Interviewer: How does a small helical protein grip a surface where leucines, which favor burial, sit beside arginines, which need water or an opposite charge? That is the problem at this site on a STAS domain-containing protein from Streptomyces.

The target sequence is: MDATQPIVVRIAGNVTPADVPRLCDELCAQLMDTDATEAICDVGELGRPDLAAVNAVARLQLTARRMGCRILLRNAAPELRALLDLAGLGEAARPIAPARAGPGAGRDPSPD

The starting minibinder, 69 residues long, is: QNEFEEIIEKMEKAGMGDELKPYKKGFRRLKEIAEKVKDEKAKKKLEELIEEIVEIWQDILEELLEEAS

Co-folded model of the target and the binder:
Amino acid sequence: MDATQPIVVRIAGNVTPADVPRLCDELCAQLMDTDATEAICDVGELGRPDLAAVNAVARLQLTARRMGCRILLRNAAPELRALLDLAGLGEAARPIAPARAGPGAGRDPSPD
Amino acid sequence: QNEFEEIIEKMEKAGMGDELKPYKKGFRRLKEIAEKVKDEKAKKKLEELIEEIVEIWQDILEELLEEAS
Repeated sequence: MDATQPIVVRIAGNVTPADVPRLCDELCAQLMDTDATEAICDVGELGRPDLAAVNAVARLQLTARRMGCRILLRNAAPELRALLDLAGLGEAARPIAPARAGPGAGRDPSPD
Repeated sequence: QNEFEEIIEKMEKAGMGDELKPYKKGFRRLKEIAEKVKDEKAKKKLEELIEEIVEIWQDILEELLEEAS
């Protein structure tokens, strides 16, 4: 058995809705050729952290999950992380994992 | 919106309430923000953004519900 390495899908520049199917197809093709259970979505070169980028990450997560794989984000800008947290898509390996640990925050209001 | 609430009900009946927490918290927060916005253009834009986020959530939650079935 070969050493298992995560698949890396890179999102760079400004994401448009047209890019999403291509990114998902690229991920699918790579996952079909391996037994990987994790894939990395590298967003360090993302030009604009907006909802189009959030949608692209979410679609990649859904695509990977359908293939028994989970997405891990790498190099996310603070603004993108904030949007992902708002959408429930933070650093959780699957959408069902908690976005953050620790109950210490309690019931306190979030910063706006 | 109607479809989002239906999925939430199905997941709660299936005992998956813990998996809903991040999405329900995010939805409640977004709705609260939208209710406080006074600028009608900004409010409409925020409501459109909320709808886009909800569609993403619906796809994810439907997949999770099918796995639990």

Designer: It has to reconcile oily packing with charge. All structures and binding outcomes here are computed predictions, not measurements.

Interviewer: Each step makes swaps in the binder and is compared with the baseline, the best design so far. What does I53V/E63D/L64F/E67R do in helix 3?

Designer: Predicted binding is weaker, so the start remains the baseline. Neither version has a reliable placement on the target, which leaves no contacts to explain the difference.

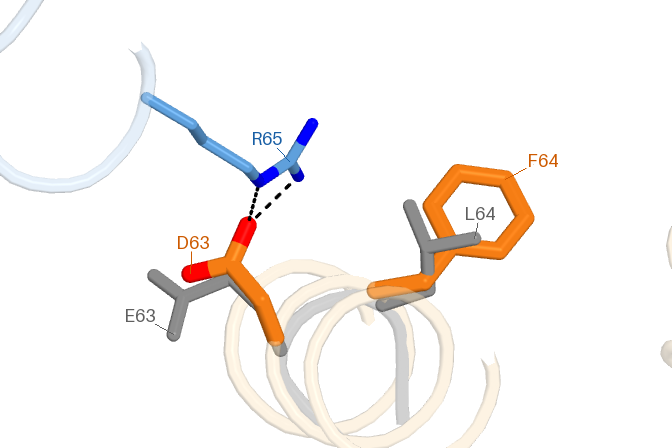
E63D and L64F near target R65, with the old binder laid onto the new pose; old side chains are gray, new ones orange and target residues blue. The close-ups each come from a single predicted structure, whose polar contacts are dashed; the text goes by what most predictions agree on, which may be fewer bonds.

Interviewer: What about D59G, in the same helix?

Designer: The calculation favors it, and it enters the baseline. The binder now takes a defined position, although its G59 makes no lasting contact. Glycine usually destabilizes a helix, so the benefit may come from removing an aspartate whose bulk or charge hinders the approach.

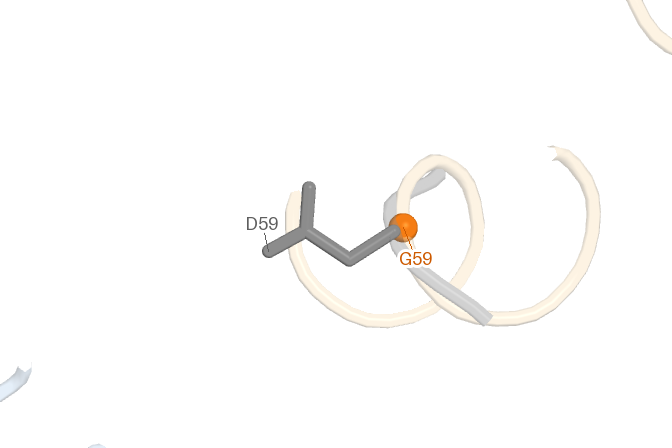
D59G, with the old binder laid onto the new pose and no target residue near enough to draw.

Interviewer: And reversing a charge on helix 3 with E47K?

Designer: The prediction is essentially unchanged, and the swap is not kept. Neither glutamate nor lysine holds a contact with the target, which probably explains the indifference.

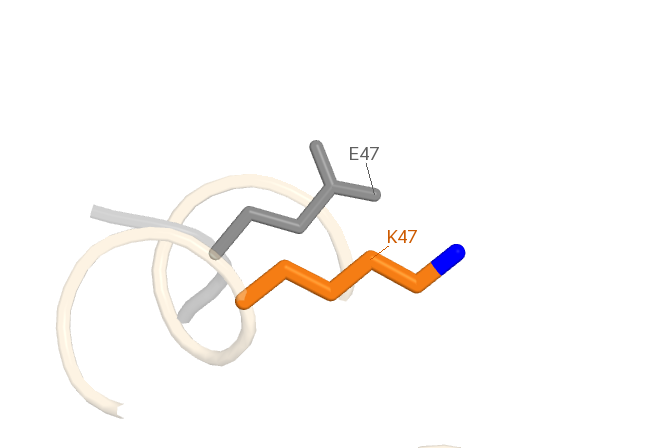
E47K, with no target residue near enough to draw.

Interviewer: How does Y23Q/E52N/E66K/E67M fare?

Designer: It is predicted to bind worse and is dropped. In the baseline, binder Y23 on helix 2 grazes target L89. On helix 3, E52 rests against target L51, while E66 and E67 just reach target R66. The variant has no dependable pose at all. Replacing two acids near an arginine, one with a positive charge, could contribute, but the four swaps cannot be separated.

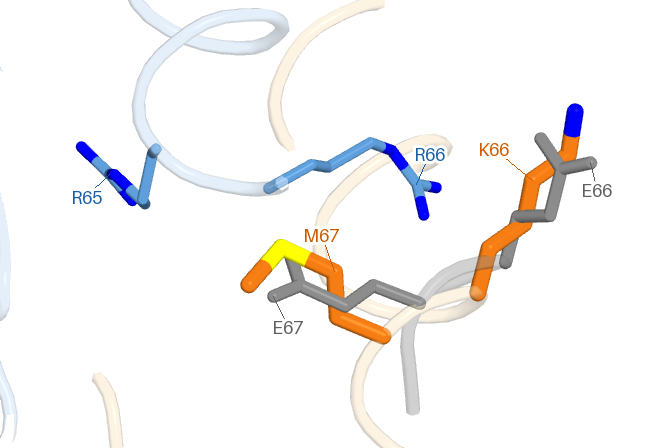
E67M and E66K with target R65 and R66.

Interviewer: What happens with E19D/E48R/W57R/E66A?

Designer: The modelled interaction gets weaker, so the baseline stands. Binder W57 on helix 3 lies against target A87 and hydrogen-bonds to its backbone, whereas arginine only brushes it. E66A loses a faint contact with target R66. Binder position 19 on helix 2 keeps its salt bridge to target R65, and 48 stays out of contact.

New contacts do appear, from binder P22, R29 and L64 to target G88, D85 and R65 respectively. The loss at 57 may outweigh them, though nothing isolates it.

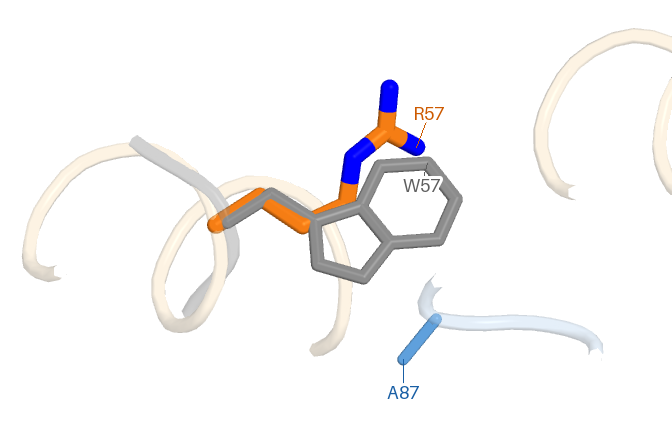
W57R beside target A87, with the old binder laid onto the new pose.

Interviewer: And the conservative pair K21R/E63D?

Designer: The predicted effect is negative, and the pair is set aside. Binder position 21 on helix 2 engages nothing either way. At 63, aspartate keeps glutamate's salt bridge to target R59 and its packing against target L62, and adds a bridge to target R66. These contacts do not explain the decline.

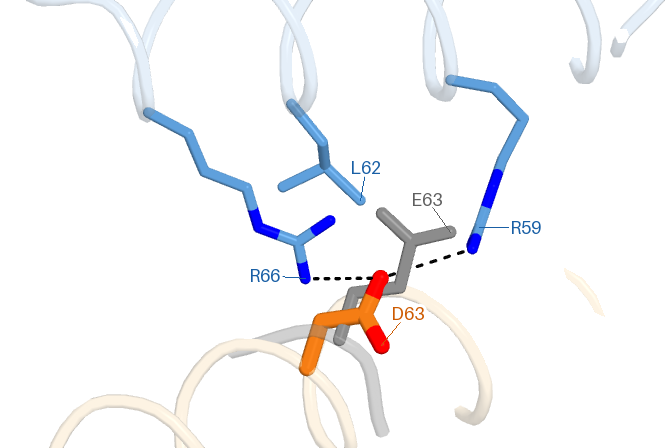
E63D with target R59, L62 and R66.

Interviewer: What does W57D/E63D give?

Designer: Predicted binding is stronger, and both swaps carry forward. Binder D57 still sits against target A87, without the hydrogen bond. Binder D63 bridges to target R59 but loses the packing on target L62. Elsewhere, binder P22 and Y23 settle against the target's loop residues G88 and L89, and the backbone of binder G59 hydrogen-bonds to target R59.

Removing a bulky tryptophan may let the helices seat more closely. Since E63D also appears in disfavored combinations, W57D is a plausible contributor, but it is not tested alone.

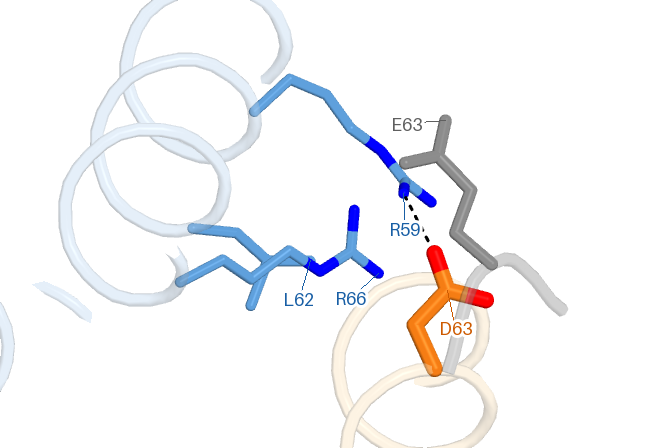
E63D alongside target R59, L62 and R66.

Interviewer: What comes of shortening an acid with E67D?

Designer: The modelled interaction gets stronger, making this the new baseline. Glutamate both lies along target R66 and forms a salt bridge with it. Aspartate keeps just the bridge, and the hydrogen bond from binder G59 disappears. The gain belongs to this one swap, yet no added contact accounts for it. Perhaps the shorter chain holds its charge in place while giving up less freedom of movement.

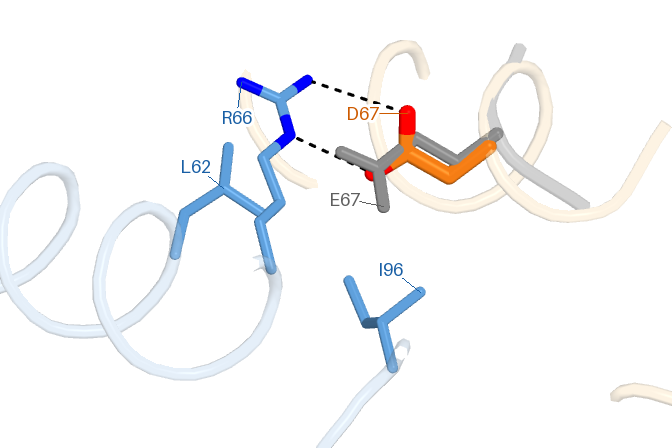
E67D with target L62, R66 and I96.

Interviewer: E6R/E19D/L30A/L64M spans all three helices. What is the result?

Designer: It is predicted to bind better, and all four swaps are kept. Binder position 6 on helix 1 has no stable target contact before or after. On helix 2, D19 preserves the bridge to target R65, and A30 meets target L86 as the leucine does. On helix 3, M64 lies against target R65, where leucine touches both that residue and target L62. A smaller side chain at 30 or a more flexible one at 64 might ease the fit, but the credit goes to the group.

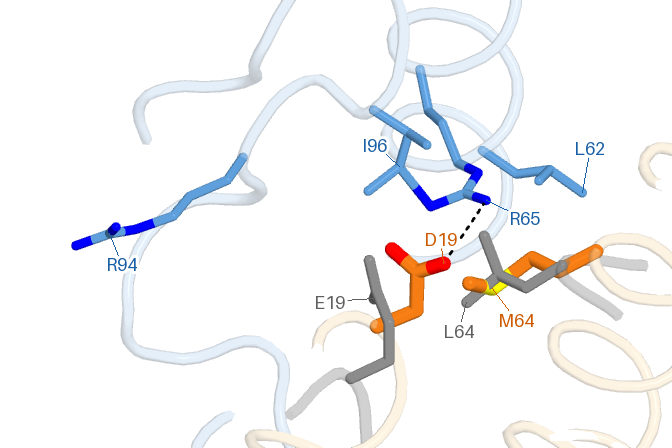
L64M and E19D with target L62, R65, R94 and I96.

Interviewer: What about an aromatic ring there, M64Y?

Designer: Predicted binding is much weaker, so methionine stays. Tyrosine contacts target L62 as well as R65, while binder I56 shifts from target V54 to L51. The earlier leucine touches L62 too, so that contact alone is an unlikely cause of so large a drop. I infer that the broad, rigid ring displaces helix 3.

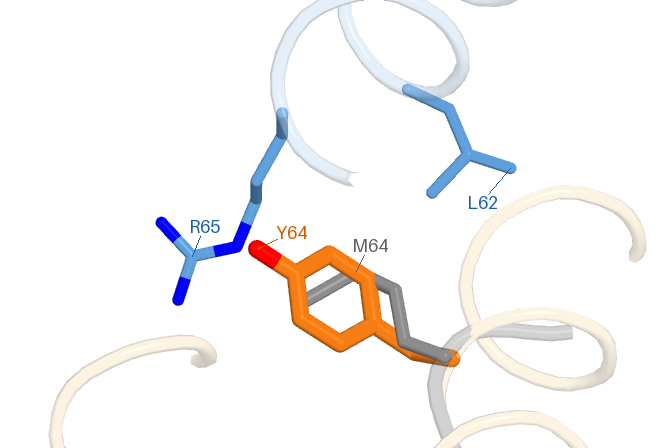
M64Y with target L62 and R65.

Interviewer: And I53L, farther back along that helix?

Designer: The predicted effect is neutral, and isoleucine remains. Both isomers nestle among target L51, L86 and A87, suggesting that this oily patch accepts either branching pattern.

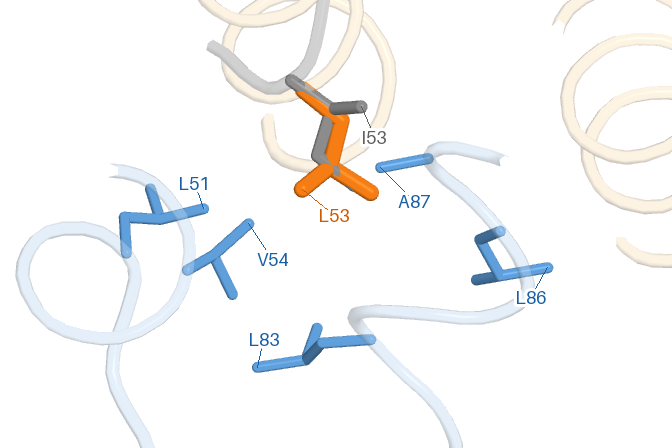
I53L with target L51, V54, L83, L86 and A87.

Interviewer: How does the step A30L/I33V/E52K/I60T turn out?

Designer: It is strongly disfavored by the calculation and discarded. Binder position 30 still packs against target L86, 33 still skims it, and 52 still leans on target L51. The visible change is on helix 3, where I60 sits firmly against target A58, R59 and L62, and threonine hardly reaches them. A smaller, polar side chain probably covers that surface poorly, although the other swaps may share the blame.

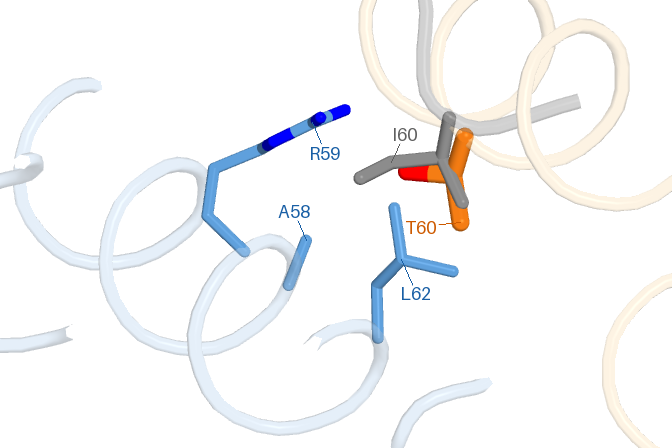
I60T with target A58, R59 and L62.

Interviewer: What does adding a hydroxyl with F27Y do?

Designer: Predicted binding stays about level, so the baseline keeps phenylalanine. Either ring on helix 2 only grazes target L86, and the hydroxyl finds no new partner.

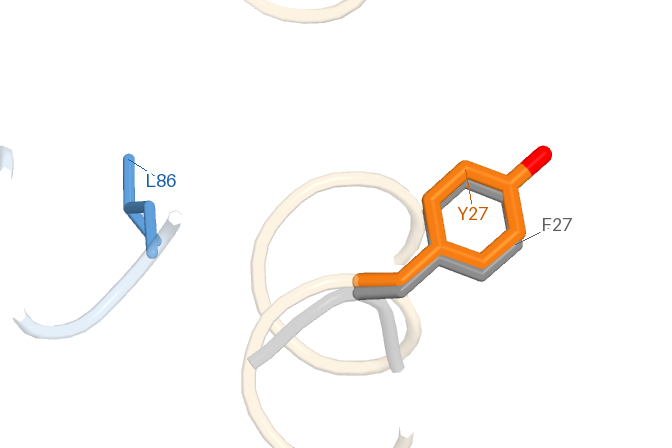
F27Y beside target L86.

Interviewer: And Y23F/G26A/E32K/D63E?

Designer: The calculation shows no real preference, and none of these is retained. On helix 2, F23 covers target L89 as tyrosine does, and position 32 stays free of the target. Binder A26 adds target A87 to glycine's light contacts with target D85, L86 and G88. Binder E63 keeps its contacts with target R59 and L62 and adds a bridge to R66.

Meanwhile, binder P22 loses target G88, and binder I56 loses target V54. The gains and losses may cancel, or each may matter little.

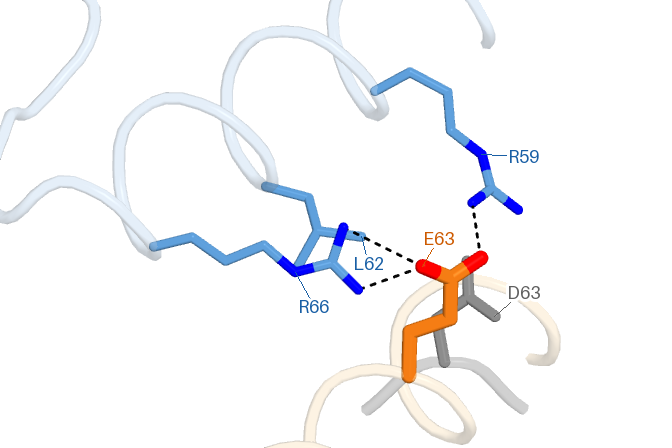
D63E with target R59, L62 and R66.

Interviewer: What about a larger ring, F27W?

Designer: The modelled interaction is much the same, and phenylalanine stays again. Even tryptophan makes only glancing contact with target L86, so this position seems peripheral.

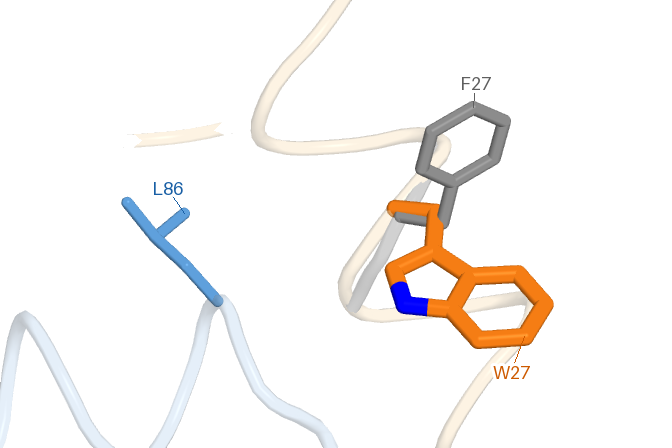
F27W beside target L86, with the old binder laid onto the new pose.

Interviewer: What does I60R do?

Designer: It is predicted to bind far worse and is rejected. Isoleucine's packing against target A58, R59 and L62 gives way to a binder with no reliable placement. Arginine would bring a long, positive side chain onto a largely nonpolar patch beside target R59. This single swap supports the idea that binder position 60 needs a snug hydrophobic fit, consistent with the threonine variant.

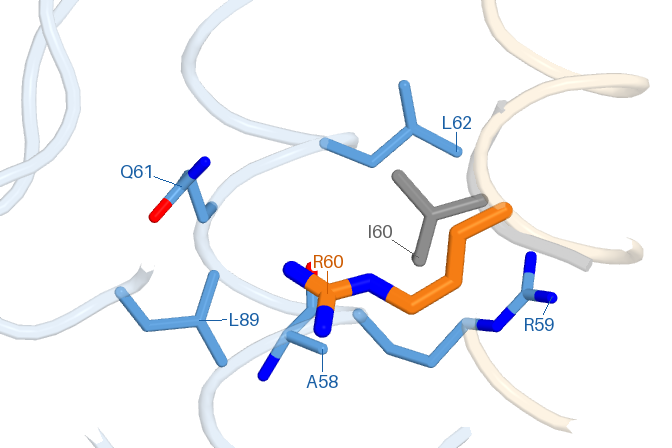
I60R with target A58, R59, Q61, L62 and L89, the variant laid onto the earlier design's pose.

Interviewer: Which design comes out best overall?

Designer: The one carrying E6R/E19D/L30A/W57D/D59G/E63D/L64M/E67D. Its predicted binding is far stronger than the start's, and its interface is modelled with confidence.

Its sequence is: QNEFERIIEKMEKAGMGDDLKPYKKGFRRAKEIAEKVKDEKAKKKLEELIEEIVEIDQGILEDMLEDAS

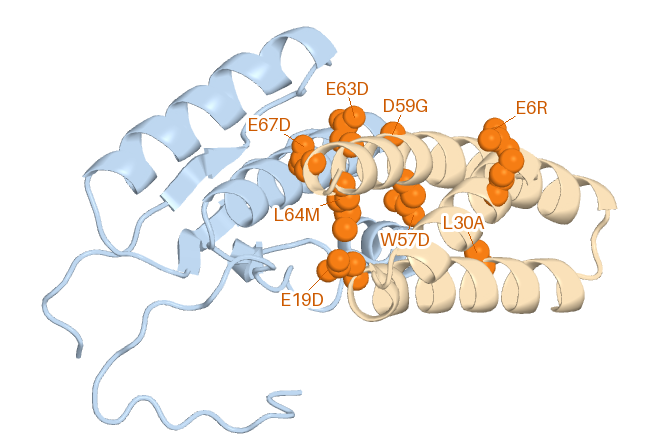
The whole final complex, with the target pale blue, the binder pale orange and side chains that differ from the start as orange spheres.

Interviewer: So what does this target want from a binder?

Designer: The predictions favor an aliphatic stripe along helix 3. Binder L49 and I53 cover the patch formed by target L51, L83, L86 and A87, with leucine serving equally at 53. Binder I56 meets target V54 and N55, and binder I60 fits against target A58, R59 and L62. Helix 2 adds a second edge, with P22 and an aromatic residue at 23 against target G88 and L89, and R29 and A30 against target L86.

Around that core, they favor acids facing the target's arginines: binder 19 to R65, 63 to R59 and 67 to R66. Only at 67 is aspartate's advantage over glutamate shown by a single swap. Glycine is favored over aspartate at binder 59, while aspartate at 57 and methionine at 64 belong to favored combinations.

The clearest things to avoid are arginine at binder 60 and tyrosine at 64, with threonine at 60 also suspect. An extra salt bridge or packing contact does not by itself strengthen predicted binding, which seems to depend more on how well the helices seat as a whole.